# Designing a minibinder against a VRR-NUC domain-containing protein

Target, a VRR-NUC domain-containing protein: MKSEHAIQSEIMLALSEHGCIVARTNVGTVRTVDGRLFNAGPPPGWPDITAIRKADGRAVLVECKNEKGRLREDQKRFAAAISGTKVIYGVCRSADDAVKLLEAHKCTQ

Starting binder: SEEERIERMYQKALSSAIRMKKKAKLARHKKTLQEIEDFLKDGKELAFKEELLQAIMFIIKASQ

Here is the predicted structure of the unmutated complex.
């Protein structure tokens, strides 16, 4: 069974290989005063991976879940809030899932 | 207005990418920040959407 970090890394690599600028989303969250996280990071429910597809400028936001992972309520609310926008959103469990996500939203350039 | 707000977000993203590229210590971070700078300069109309600019700012933050 692959670690969560390995799954995320494989997905990030797949997105990068398919023309995306990619990063892990949770990048300002680590500052502890008394053992608590102190951050100015993204709103609750924002996906694990944030990317930009260079060819058409669409945001690509990916929740990474292991084999048994389920969306939390804040993640469901986020997904609903971006519904109907040009954002490419998906729940991915593998690099293949990430490739399929991009293919479902073909760039027409 | 909405257009003025989006323009301010664009200018902040571009200036941040340039500034953080100069400060970046890791080669992959410099590369990512350079790609953002190039994208914003060449695809300006595509980068004006709020969702895209928010995503760009998160990626800039990740590249420190």
């Amino acid at each position: 069974m692959k670690s969560e970090h390995a799954i995320q890394s494989e997905i990030m690599l797949a997105l990068s290989e398919h023309g995306c600028i990619v990063a892990r989303t949770n990048v300002g969250t680590v500052r502890t005063v008394d053992g608590r996280l102190f951050n100015a990071g993204p709103p609750p429910g924002w996906p694990d991976i944030t990317a930009i597809r260079k060819a058409d400028g669409r945001a690509v936001l990916v929740e990474c879940k292991n084999e048994k992972g389920r969306l939390r309520e804040d993640q469901k609310r986020f997904a609903a809030a971006i519904s109907g926008t040009k954002v490419i959103y998906g729940v991915c469990r593998s690099a293949d899932d990430a490739v399929k996500l991009l293919e479902a939203h073909k760039c027409t350039q | 207005s909405e257009e003025e707000r989006i323009e301010r977000m664009y200018q902040k993203a571009l200036s941040s990418a340039i500034r953080m590229k100069k400060k970046a210590k890791l080669a992959r971070h410099k590369k990512t920040l350079q790609e953002i700078e190039d994208f914003l300069k060449d695809g300006k109309e595509l980068a004006f959407k709020e969702e895209l600019l928010q995503a760009i700012m998160f990626i800039i933050k990740a590249s420190q």

Every structure and change in binding here is a prediction, not a measurement.

## The binder's Ile59 and Phe39

What happens with glutamine in place of Ile59, on the binder's helix 3?

Prediction: The variant greatly underperforms the starting design in silico, so the start remains our reference. Ile59 rests against the target's Ile21, Ala23, Thr50, Ala51 and Ile52, whereas glutamine yields no reliable complex. A polar amide probably finds too few hydrogen-bond partners on this largely nonpolar patch.

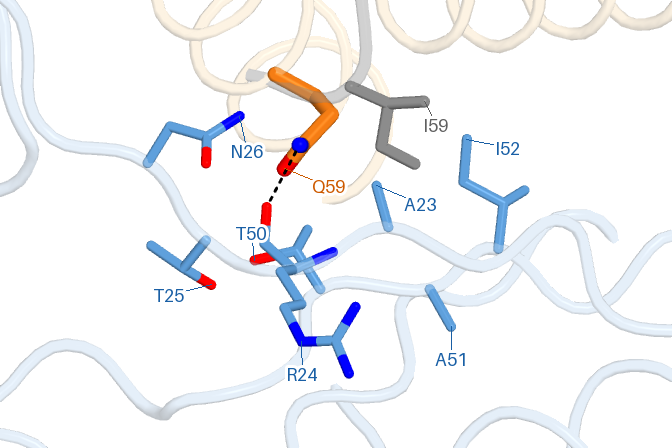
Glutamine in place of Ile59 near target Ala23, Thr50 and Ile52, with the old side chain gray, the new one orange and target residues blue. Dashes in these pictures mark polar contacts in a single prediction; some don't hold up in repeat predictions, and the text doesn't count them.

How does methionine fare in place of Phe39, on helix 2?

Prediction: Predicted affinity is lower. Phenylalanine spans the target's Ile52, Lys54 and Gly57, while methionine keeps only Ile52. Binder Lys61 also loses its hydrogen bond to the backbone of target Ala40. A broad, rigid ring seems to cover this surface better than a flexible chain.

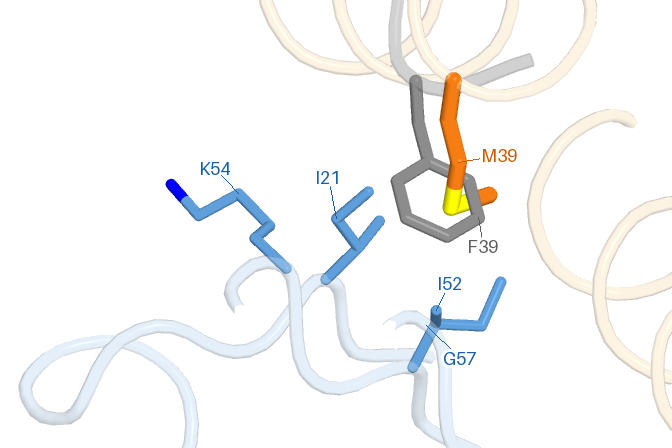
Methionine in place of Phe39, beside target Ile52, Lys54 and Gly57.

What about asparagine in place of Phe39, together with methionine in place of Ile59?

Prediction: This is expected to be a much weaker binder, and its placement on the target is uncertain. Both original residues meet target Ile52, so a small polar group and a reshaped hydrophobic one may disrupt the same patch. Their effects cannot be separated.

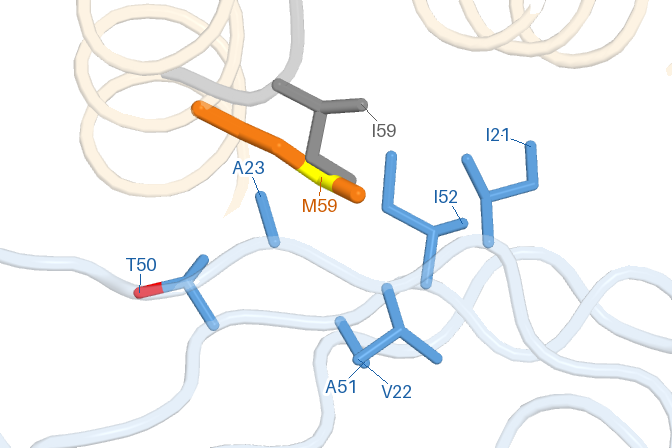
Methionine in place of Ile59, near target Ile21, Ala23 and Ile52.

## The binder's Glu35 and Phe58

Suppose we put phenylalanine in place of Glu35 on helix 2 and leucine in place of Phe58 on helix 3?

Prediction: Predicted affinity is far lower, and no convincing complex emerges. In the reference, Glu35 touches target Ile21 and forms a salt bridge with target Lys54, while Phe58 lies against the target's Pro42, Pro43 and Trp46. The variant gives up both that charge and that ring, and either loss could matter.

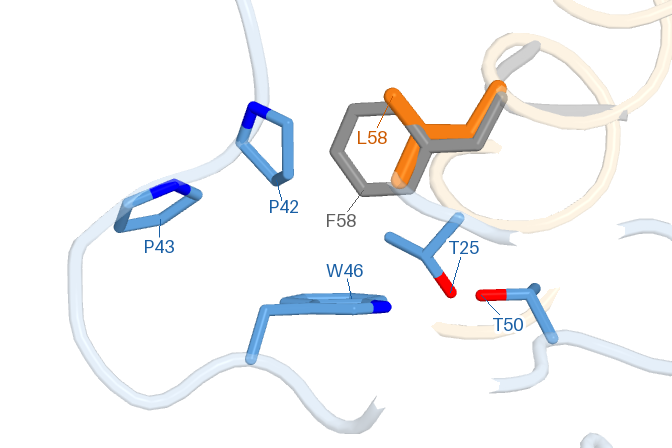
Leucine in place of Phe58, overlaid on the reference pose near target Pro42, Pro43 and Trp46.

And tryptophan in place of Glu35, with glycine in place of Phe58?

Prediction: It underperforms heavily in silico, with no dependable pose. Tryptophan cannot form the salt bridge, and glycine offers the target's prolines no side chain and tends to loosen helices. Again, neither substitution can be singled out.

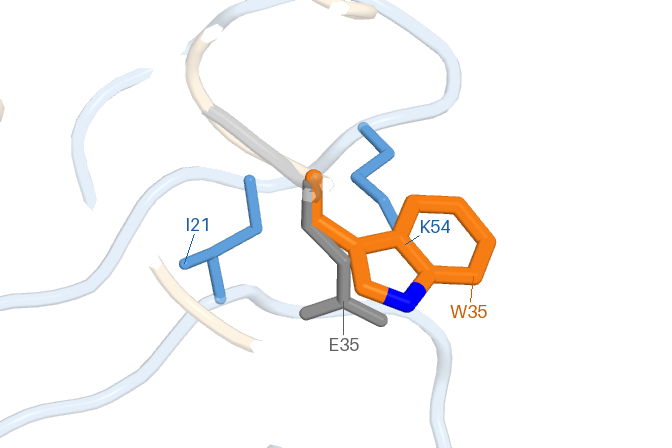
Tryptophan in place of Glu35, overlaid on the reference pose beside target Ile21 and Lys54.

What does arginine in place of Glu35 do alone?

Prediction: A much weaker binder is expected, and its position on the target is unresolved. Arginine brings a positive charge where glutamate pairs with target Lys54, plausibly turning attraction into repulsion. Losing Glu35 could therefore account for the previous two outcomes too.

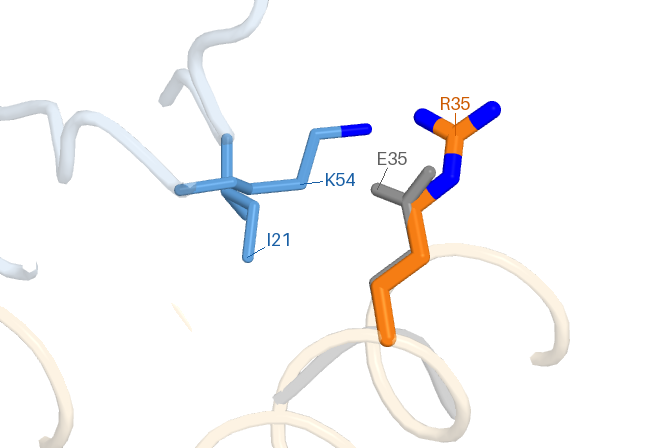
Arginine in place of Glu35, beside target Ile21 and Lys54.

## The binder's loop and its flanking helices

What follows from alanine in place of Leu46 in the loop and lysine in place of Glu51 on helix 3?

Prediction: Predicted affinity is about the same, and the reference stays. Leu46 leans on target Asp56, whereas alanine only grazes target Gly57. Lys51 keeps glutamate's contact with target Val87 and adds target Trp46. Both positions may be tolerant, or a loss and a gain may cancel.

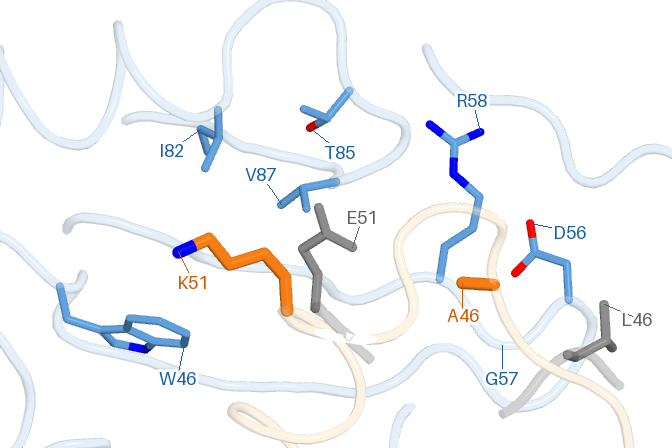
Alanine in place of Leu46 and lysine in place of Glu51, with target Trp46, Asp56, Gly57 and Val87.

How does helix 2 respond to methionine in place of Ile36 and alanine in place of Phe39?

Prediction: The variant underperforms by a wide margin in silico and cannot be placed with confidence. Ile36 normally contacts target Ile21, and alanine is too short to cover phenylalanine's patch. The missing ring is a likely contributor, although Met36 may add to the cost.

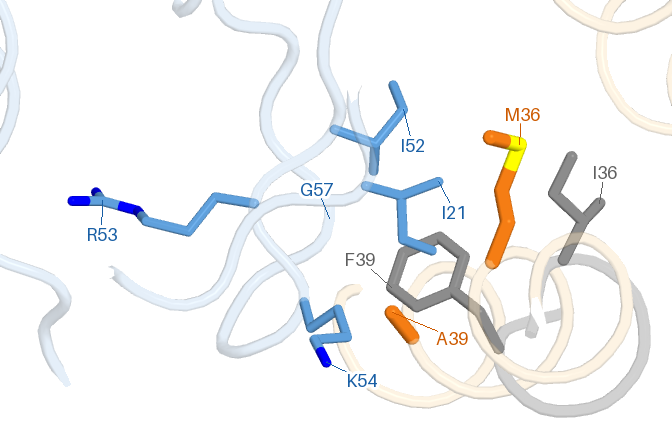
Methionine in place of Ile36 and alanine in place of Phe39, near target Ile21, Ile52 and Lys54.

What of leucine in place of Phe39, paired with proline in place of Leu52 on helix 3?

Prediction: Predicted affinity is much lower, with no trustworthy pose to inspect. Both original side chains meet the target's Ile52 and Gly57. Leucine lacks the ring's breadth, and proline may distort the helix because it cannot donate a backbone hydrogen bond.

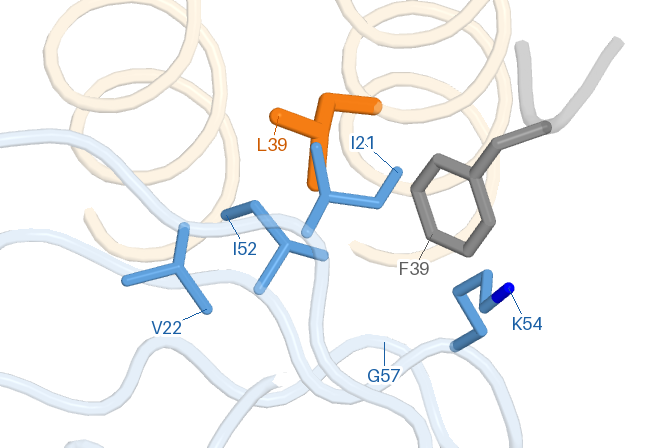
Leucine in place of Phe39, overlaid on the reference pose near target Ile52, Lys54 and Gly57.

What happens with glutamine in place of Glu51 and valine in place of Leu52?

Prediction: This variant greatly outperforms the start in silico and becomes the reference, carrying both substitutions forward. Gln51 drops a negative charge and still meets target Val87. Where leucine presses against target Ile52 and Gly57, valine only brushes them and target Ala59. These contacts alone do not explain the gain.

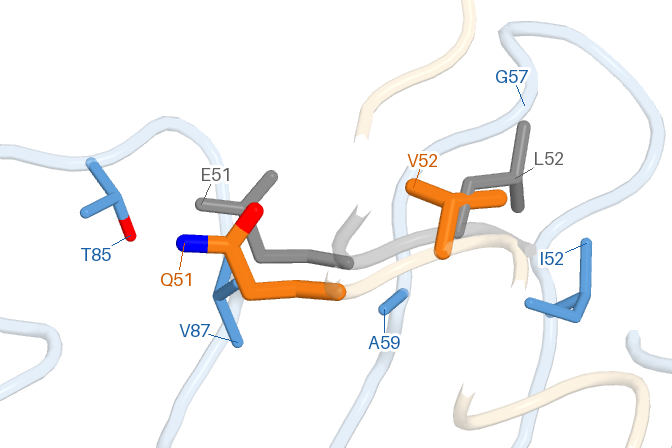
Glutamine in place of Glu51 and valine in place of Leu52, with target Ile52, Gly57, Ala59 and Val87.

What if Gln51 stays and leucine returns in place of Val52?

Prediction: Predicted affinity is far lower, so valine stays. Leucine restores the fuller contact with target Ile52 and Gly57, and binder Ile59 also regains target Ile52. This comparison isolates valine's importance and shows that more contact need not help. Perhaps its smaller size lets the helix sit more comfortably.

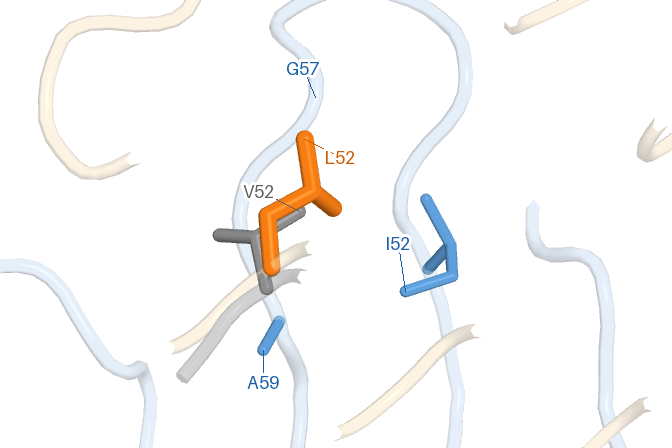
Leucine in place of Val52, beside target Ile52, Gly57 and Ala59.

## Along the binding faces of helices 3 and 2

How do isoleucine in place of Gln54 and methionine in place of Ala62 fare on helix 3?

Prediction: The pair is expected to make a weaker binder. Position 54 contacts target Trp46 either way. Ala62 skims target Ala23 and Arg24, while methionine sits more firmly on Ala23. The contacts give no clear reason for the decline.

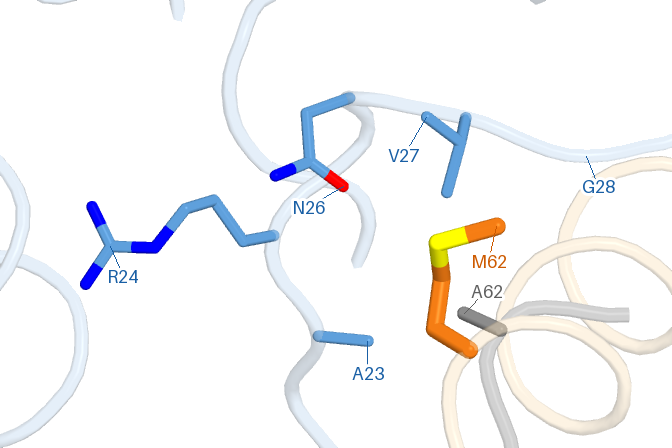
Methionine in place of Ala62, near target Ala23 and Arg24.

What does leucine, an isomer, do in place of Ile59?

Prediction: It underperforms the reference sharply in silico. Leucine keeps target Ile21 and Ala23 but trades target Thr50 and Ala51 for Val22 and Ile52. Taken with the glutamine variant, this suggests that the site favors isoleucine's particular branching as well as its hydrophobicity.

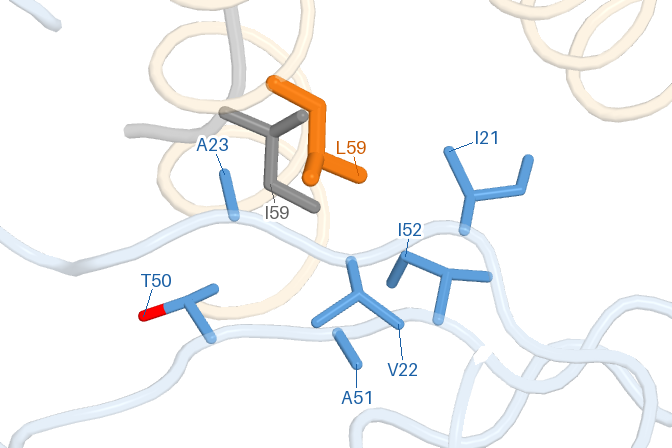
Leucine in place of Ile59, among target Ile21, Val22, Ala23, Thr50, Ala51 and Ile52.

And isoleucine in place of Glu35, with asparagine in place of Lys61 on helix 3?

Prediction: Expect a far weaker binder, with no well-defined complex. The reference's Lys61 only lightly touches target Gly28, Ala40 and Gly41, while Glu35 holds the salt bridge to target Lys54. Losing that bridge would fit the other variants at position 35, though Asn61 may contribute.

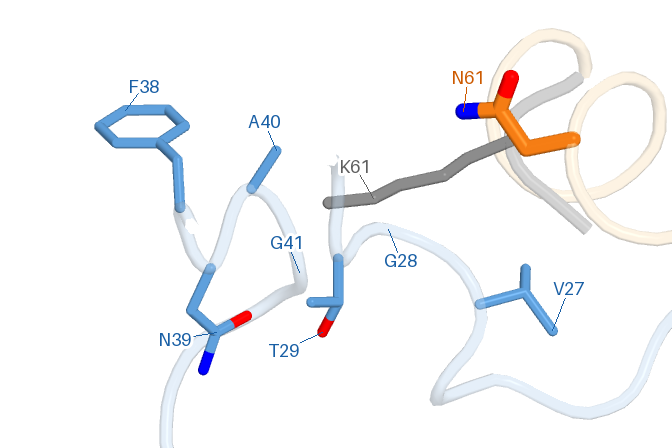
Asparagine in place of Lys61, near target Gly28, Ala40 and Gly41.

## Helix 1 and the target's loops

What comes of threonine in place of Ser16 on helix 1 and lysine in place of Gly43 in the binder's loop?

Prediction: Predicted affinity is higher, and both substitutions join the reference. Neither original residue has a steady target contact. Thr16 now meets target Val30, perhaps through its extra methyl group, and Lys43 grazes target Lys54 and Ala55. The binder's Arg19, Met20 and Met57 also gain contacts with target Thr32, Val30 and Phe38, respectively. A wider interface may explain the improvement, but the credit belongs to the pair.

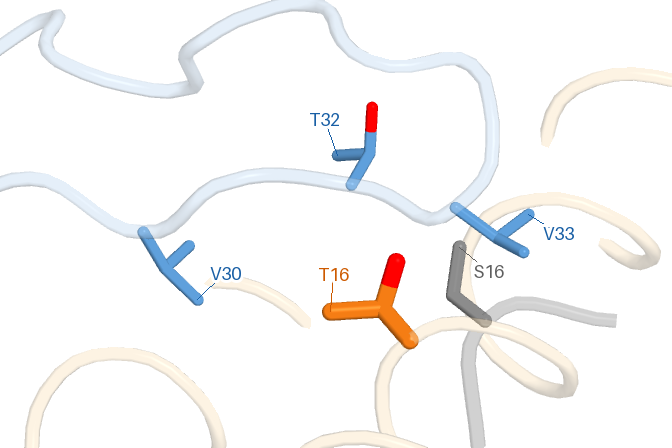
Threonine in place of Ser16, near target Val30, Thr32 and Val33.

What does glutamine in place of Phe58 do on helix 3?

Prediction: It is expected to be a stronger binder and becomes the reference. Glutamine keeps target Pro42 and Trp46 but releases target Gly41 and Pro43. The pose shifts, and the contacts just gained by binder Arg19, Met20 and Met57 disappear. An amide may suit this loop surface in the new pose, although the contacts do not establish why. The ring is dispensable in this setting, which the earlier paired substitutions could not reveal.

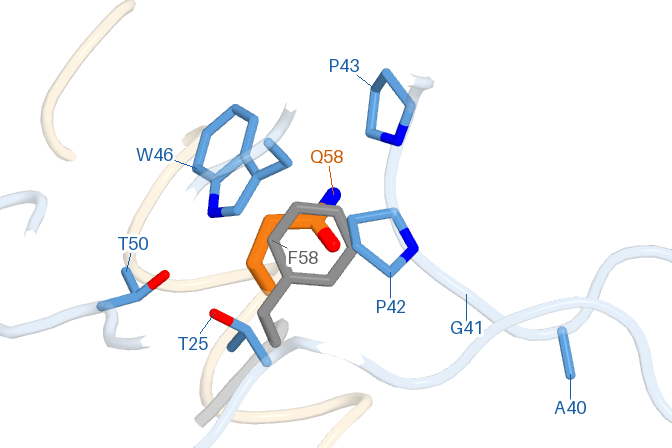
Glutamine in place of Phe58, beside target Gly41, Pro42, Pro43 and Trp46.

## The interface as a whole

The best design carries Thr16, Lys43, Gln51, Val52 and Gln58. Its predicted affinity is far higher than the start's, and its interface is modelled with confidence.

Final binder: SEEERIERMYQKALSTAIRMKKKAKLARHKKTLQEIEDFLKDKKELAFKEQVLQAIMQIIKASQ

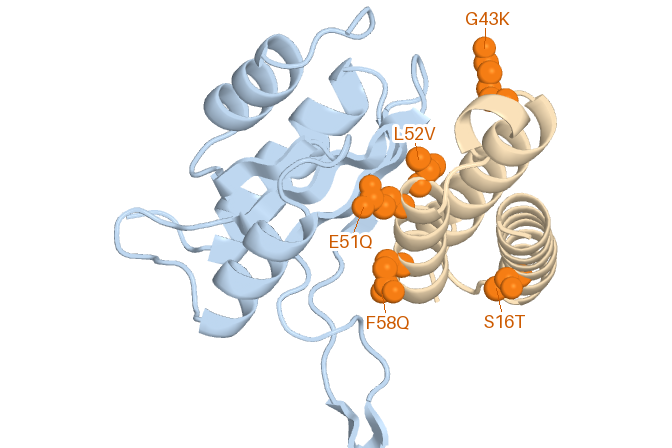
The whole final complex, with the target pale blue, the binder pale orange and side chains that differ from the start as orange spheres.

The predictions favor a hydrophobic center on the target's strands: binder Ile59 against target Ala23, Thr50 and Ala51, and the ring of binder Phe39 across target Ile52, Lys54 and Gly57. Binder Ile36 and Ile56 add nonpolar contacts, though neither is tested alone. Beside them, an acidic residue at binder position 35 is favored as the partner of target Lys54.

Elsewhere on the binder, the predictions prefer compact valine to leucine at 52, and glutamine to phenylalanine at 58. Thr16 and Lys43 are favored together, while positions 46 and 51 appear more permissive. The changes to avoid are removing or reversing the charge at 35, giving up the ring at 39, enlarging 52, and altering the shape or polarity of 59.